User: The target is the surface glycoprotein CD59 homolog from Saimiriine herpesvirus 2.

Target sequence: LQCYNCSHSTMQCTTSTSCTSNLDSCLIAKAGSGVYYRCWKFDDCSFKRISNQLSETQLKYHCCKKNLCNVNKGIEN

Starting antibody Fv, each chain numbered sequentially: VH: QVQLVQSGAEVKKPGASVKVSCKASGYTFTQYYIHWVRQAPGQGLEWMGYIDPFDGDTKYNEKFKGKATMTSDTSASTAYMELSSLRSDDTAVYYCARSTMVYYDFDYWGQGTTVTVSS VL: DIVMTQSPSTLSASVGDRVTITCKASQSVRDWLAWYQQKPGKAPKLLISDASSLQSGVPSRFSGSGSGTEFTLTISSLQPDDFATYFCQQDIPTPPTFGQGTKLEIK

Advisor: All structures here, and all verdicts on whether an edit strengthens, weakens or maintains binding, are computed rather than measured.

User: What does heavy Tyr103Trp/light Pro95Gln do in the first trial?

Advisor: It underperforms the starting design in silico. Neither version has a reliable placement on the target, so contacts cannot explain the effect of these CDR-H3 and CDR-L3 edits.

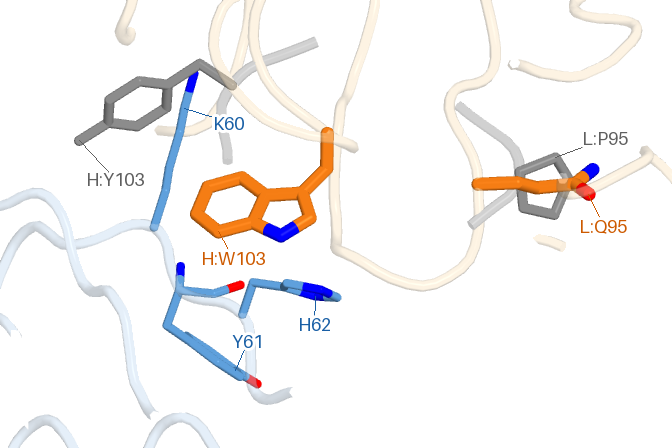
Heavy Tyr103Trp/light Pro95Gln near target Lys60, Tyr61 and His62, with the old binder overlaid on the new pose (old side chains gray, new orange, target blue). Throughout, dashed lines are the polar contacts of just the one model drawn; the text counts only contacts that most of the models share.

User: And heavy Met101Gly/Val102Gly?

Advisor: The predicted effect is negative. Two glycines strip hydrophobic side chains from CDR-H3 and may loosen the loop, though the pose remains uncertain.

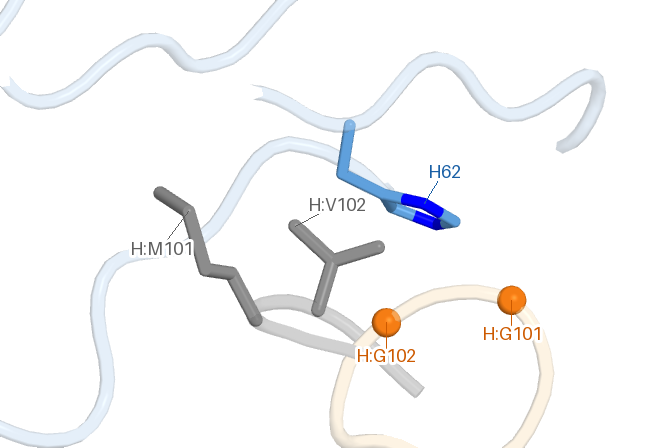
Heavy Met101Gly/Val102Gly overlaid near target His62.

User: How does heavy Asp52Phe/Thr100Ser fare?

Advisor: Predicted affinity is lower. CDR-H2 loses a negative charge and CDR-H3 a methyl group, with no dependable pose to show which matters.

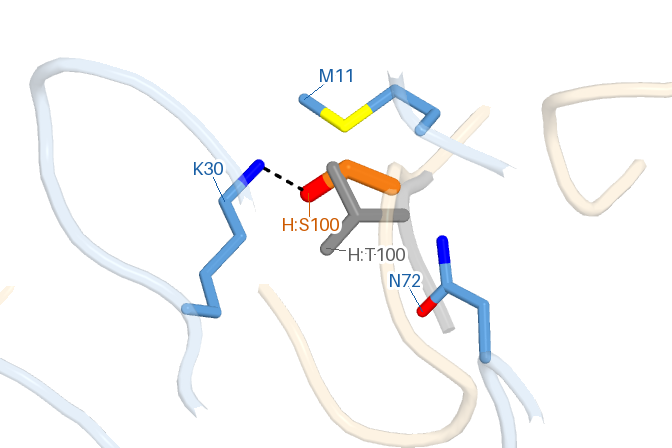
Heavy Thr100Ser overlaid near target Met11, Lys30 and Asn72.

User: What about heavy Tyr103Trp/light Pro93Thr?

Advisor: It is a predicted loss, again without a settled pose. Both trials with the bulkier tryptophan fall behind, but neither tests it alone.

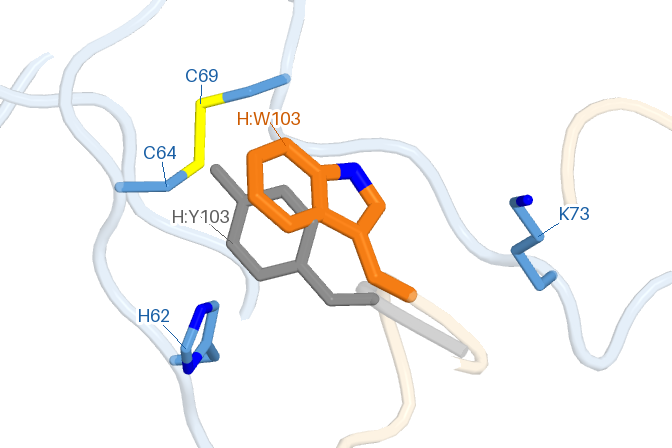
Heavy Tyr103Trp with target His62, Cys64, Cys69 and Lys73.

User: What happens with heavy Asp52Tyr/Phe54Thr?

Advisor: This underperforms in silico, so the starting design remains the current lead. CDR-H2 trades an acid for a ring, and a ring for a small polar group, but the placement is too uncertain to interpret.

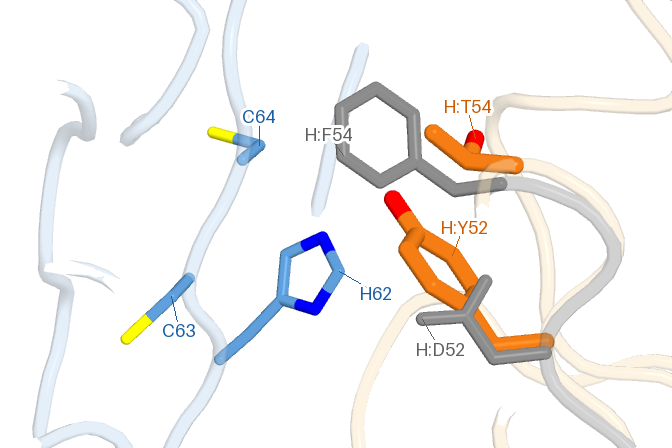
Heavy Asp52Tyr/Phe54Thr overlaid near target His62, Cys63 and Cys64.

User: And light Pro93Arg?

Advisor: It brings a predicted gain and becomes the current lead. The antibody now adopts a credible pose, although this CDR-L3 arginine only grazes target Asn77. So faint a contact explains little; relief from proline's backbone constraint may matter more. Threonine also removed that proline, but its companion edit may have masked any benefit.

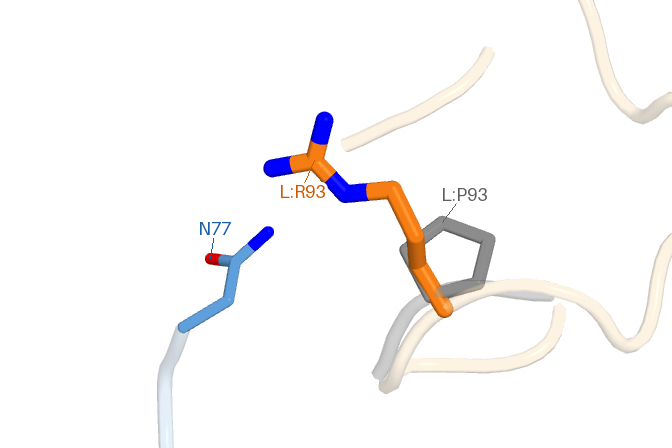
Light Pro93Arg beside target Asn77.

User: On that background, what does heavy Met101Ile/Val102Ser do?

Advisor: Predicted affinity is much higher, and both edits carry forward. Isoleucine lies against target Ile28, Lys30, Lys60 and Tyr61, as methionine did. Serine gives up valine's packing with target His62 and Cys69, but hydrogen-bonds to the backbone of Cys69 and Val71 and keeps the backbone bond to Lys73. Heavy Tyr103 also gains contact with target Cys69. A small hydroxyl plausibly suits this exposed backbone, though neither edit is isolated.

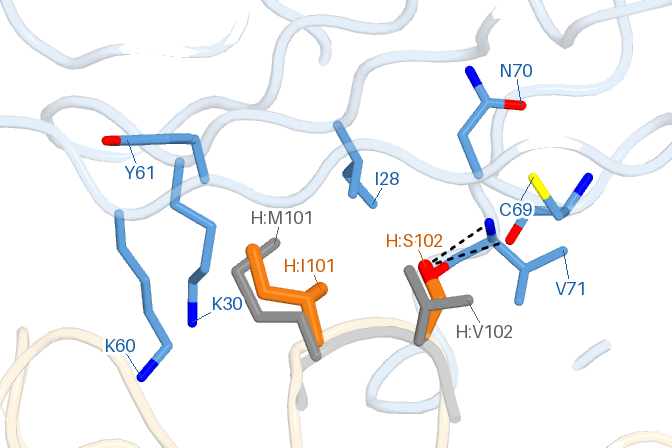
Heavy Met101Ile/Val102Ser among target Ile28, Lys30, Lys60, Tyr61, Cys69 and Val71.

User: How about heavy Thr100His/light Ile92Gln?

Advisor: The pair is predicted to destabilize the complex greatly. Histidine adds a hydrogen bond to target His62, which threonine simply rests against, while light position 92 skims target Lys73 either way. Despite some new contacts elsewhere, heavy Gln31 loses its bond to the target Tyr61 backbone, and heavy Phe54 leaves target Gln58 and Leu59. The larger histidine may displace neighboring loops.

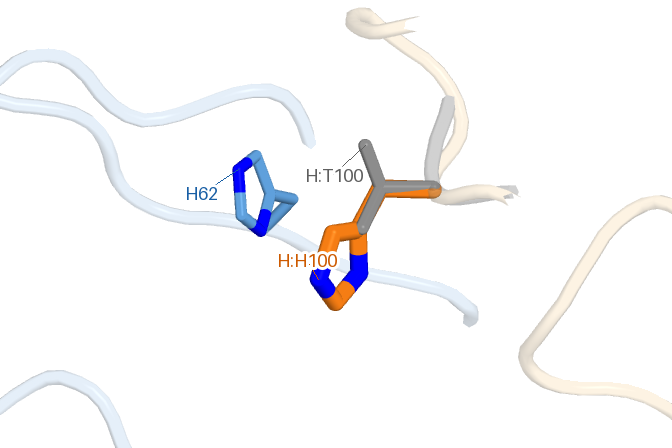
Heavy Thr100His beside target His62.

User: What comes of heavy Gln31Ser/Tyr32Glu?

Advisor: The predicted effect is negative. In CDR-H1, glutamine hydrogen-bonds to the backbone of target Leu59 and Tyr61, whereas serine scarcely reaches Lys60. Heavy position 32 keeps its backbone bond to that lysine. Losing glutamine's reach is a likely cause, although the glutamate could contribute.

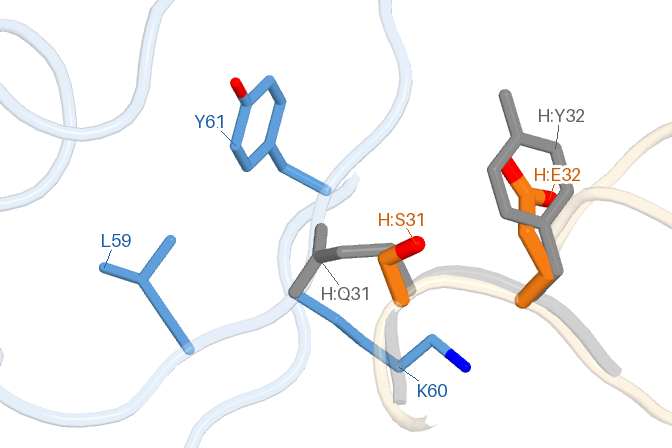
Heavy Gln31Ser/Tyr32Glu with target Leu59, Lys60 and Tyr61.

User: And heavy Gln31Lys/Tyr50Ser?

Advisor: That is a large predicted loss, and the pose becomes unreliable. Lysine replaces the backbone-binding amide with a positive charge that target Lys60 may repel. Heavy Tyr50 in CDR-H2 only brushes target Gly74, but its ring could support the surrounding loops.

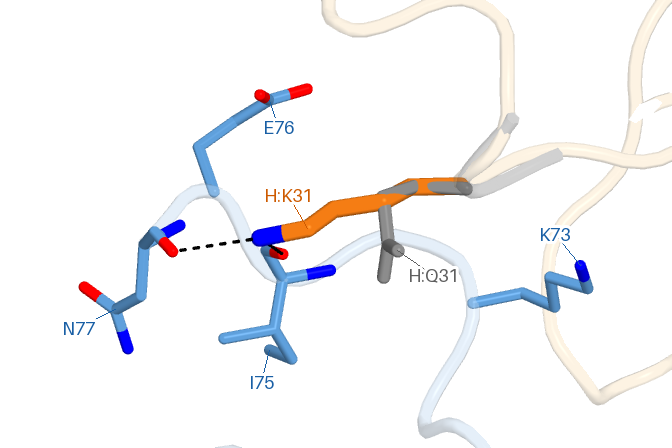
Heavy Gln31Lys overlaid near target Lys73, Ile75, Glu76 and Asn77.

User: What does heavy Tyr33Asn/Tyr104Phe give?

Advisor: It outperforms the current lead in silico and takes its place. In CDR-H1, a ring leaning on target Lys60 becomes an amide that hydrogen-bonds to it, while the backbones of heavy Thr30 and Tyr32 release that lysine. In CDR-H3, phenylalanine retains tyrosine's contact with target Lys73. Asparagine may suit the lysine's charged tip better, but the two edits share the credit.

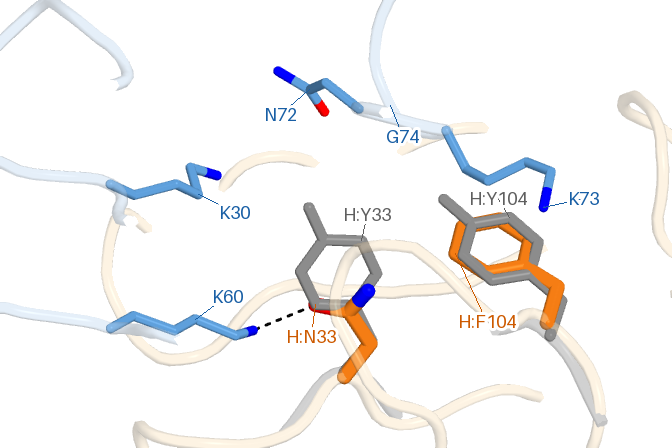
Heavy Tyr33Asn/Tyr104Phe among target Lys30, Lys60, Asn72, Lys73 and Gly74.

User: What about heavy Phe104Tyr/light Arg93Pro?

Advisor: Predicted affinity is far lower with these two reversions. Tyrosine still lies along target Lys73, while proline loses arginine's marginal contact with it. Farther away, heavy Ile101 separates from target Lys30 and Tyr61. An indirect shift caused by proline would fit the earlier single edit, though the restored hydroxyl may also count.

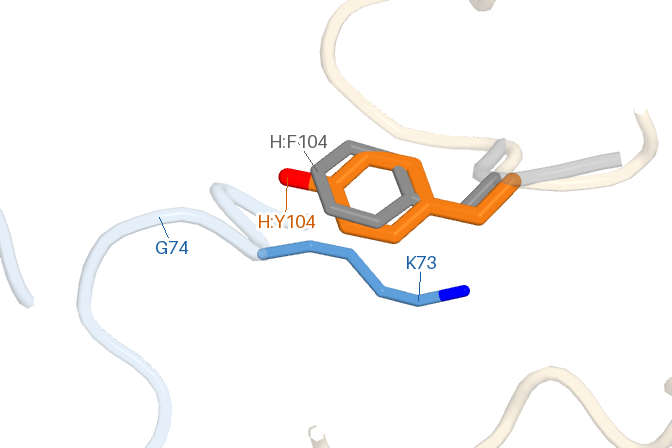
Heavy Phe104Tyr beside target Lys73 and Gly74.

User: How does heavy Asp52Glu/Phe54Gln do?

Advisor: It underperforms badly in silico, leaving no trustworthy pose. In the current lead, the aspartate forms salt bridges with target Lys30 and Lys60, and the phenylalanine covers both lysines, Gln58 and Leu59. Glutamate preserves the charge, which suggests that the acid's length, the neighboring ring or both matter.

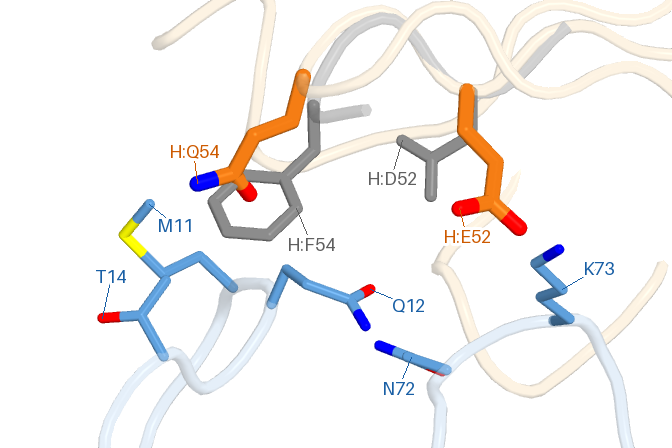
Heavy Asp52Glu/Phe54Gln overlaid near target Met11, Gln12, Thr14, Asn72 and Lys73.

User: And heavy Asn33Asp/Phe104Tyr?

Advisor: The predicted effect is strongly negative. Aspartate replaces the hydrogen bond to target Lys60 with salt bridges to Lys60 and Lys73, and tyrosine stays against Lys73. However, heavy Ser102 loses its bonds to target Cys69 and Lys73, and heavy Ile101 loses contact with target Lys30. The new charge may pull Lys73 out of an arrangement that suits CDR-H3, but the tyrosine could also be responsible.

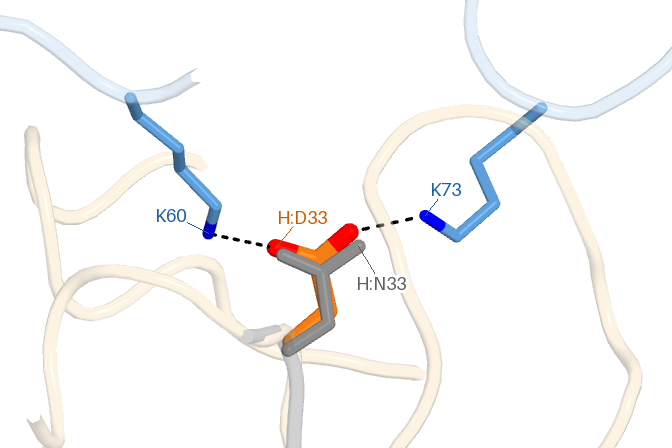
Heavy Asn33Asp with target Lys60 and Lys73.

User: What does light Arg93Asn change?

Advisor: Predicted affinity is essentially unchanged, so the current lead keeps arginine. In place of a glancing contact with target Lys73, asparagine hydrogen-bonds to the Asn77 backbone, and light Thr94 gains bonds to target Glu76 and Asn77. These bring no evident advantage, and a positive charge here appears dispensable.

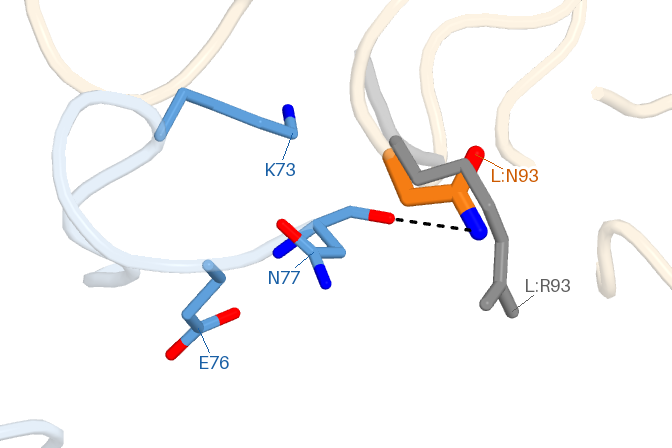
Light Arg93Asn near target Lys73, Glu76 and Asn77.

User: Which design is best overall?

Advisor: The one combining light Pro93Arg with heavy Tyr33Asn/Met101Ile/Val102Ser/Tyr104Phe. It far outperforms the start in silico and has a confidently modelled interface.

Its sequence: VH: QVQLVQSGAEVKKPGASVKVSCKASGYTFTQYNIHWVRQAPGQGLEWMGYIDPFDGDTKYNEKFKGKATMTSDTSASTAYMELSSLRSDDTAVYYCARSTISYFDFDYWGQGTTVTVSS VL: DIVMTQSPSTLSASVGDRVTITCKASQSVRDWLAWYQQKPGKAPKLLISDASSLQSGVPSRFSGSGSGTEFTLTISSLQPDDFATYFCQQDIRTPPTFGQGTKLEIK

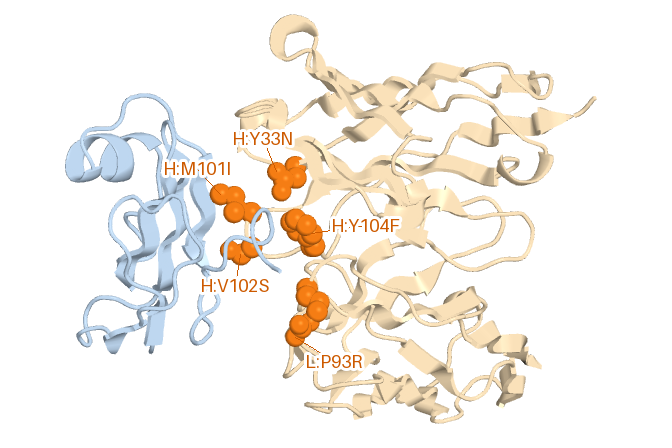
The final complex, with the target pale blue, the antibody pale orange and side chains that differ from the start as orange spheres.

User: What does this target want from a binder?

Advisor: The predictions favor precisely placed partners for its lysines and exposed backbone. Around target Lys30 and Lys60, that means short acids at heavy 52 and 55, an aromatic ring at heavy 54, a hydrophobic side chain at heavy 101 and a neutral amide at heavy 33. A longer amide at heavy 31 reaches the nearby target backbone.

Along target Cys69 to Lys73, they favor a small hydroxyl at heavy 102, tyrosine at heavy 103 and phenylalanine at heavy 104, with light Asp91 pairing with target Lys73. Light 93 does better with arginine than proline, and asparagine serves about as well as arginine.

They disfavor glycines at heavy 101 and 102, extra bulk at heavy 100 or 103, serine or lysine at heavy 31, an acid at heavy 33, and replacing heavy Asp52 or Phe54, although these warnings all come from paired edits. In these models, an added hydrogen bond or salt bridge is a poor trade when established heavy-chain contacts are lost along the way.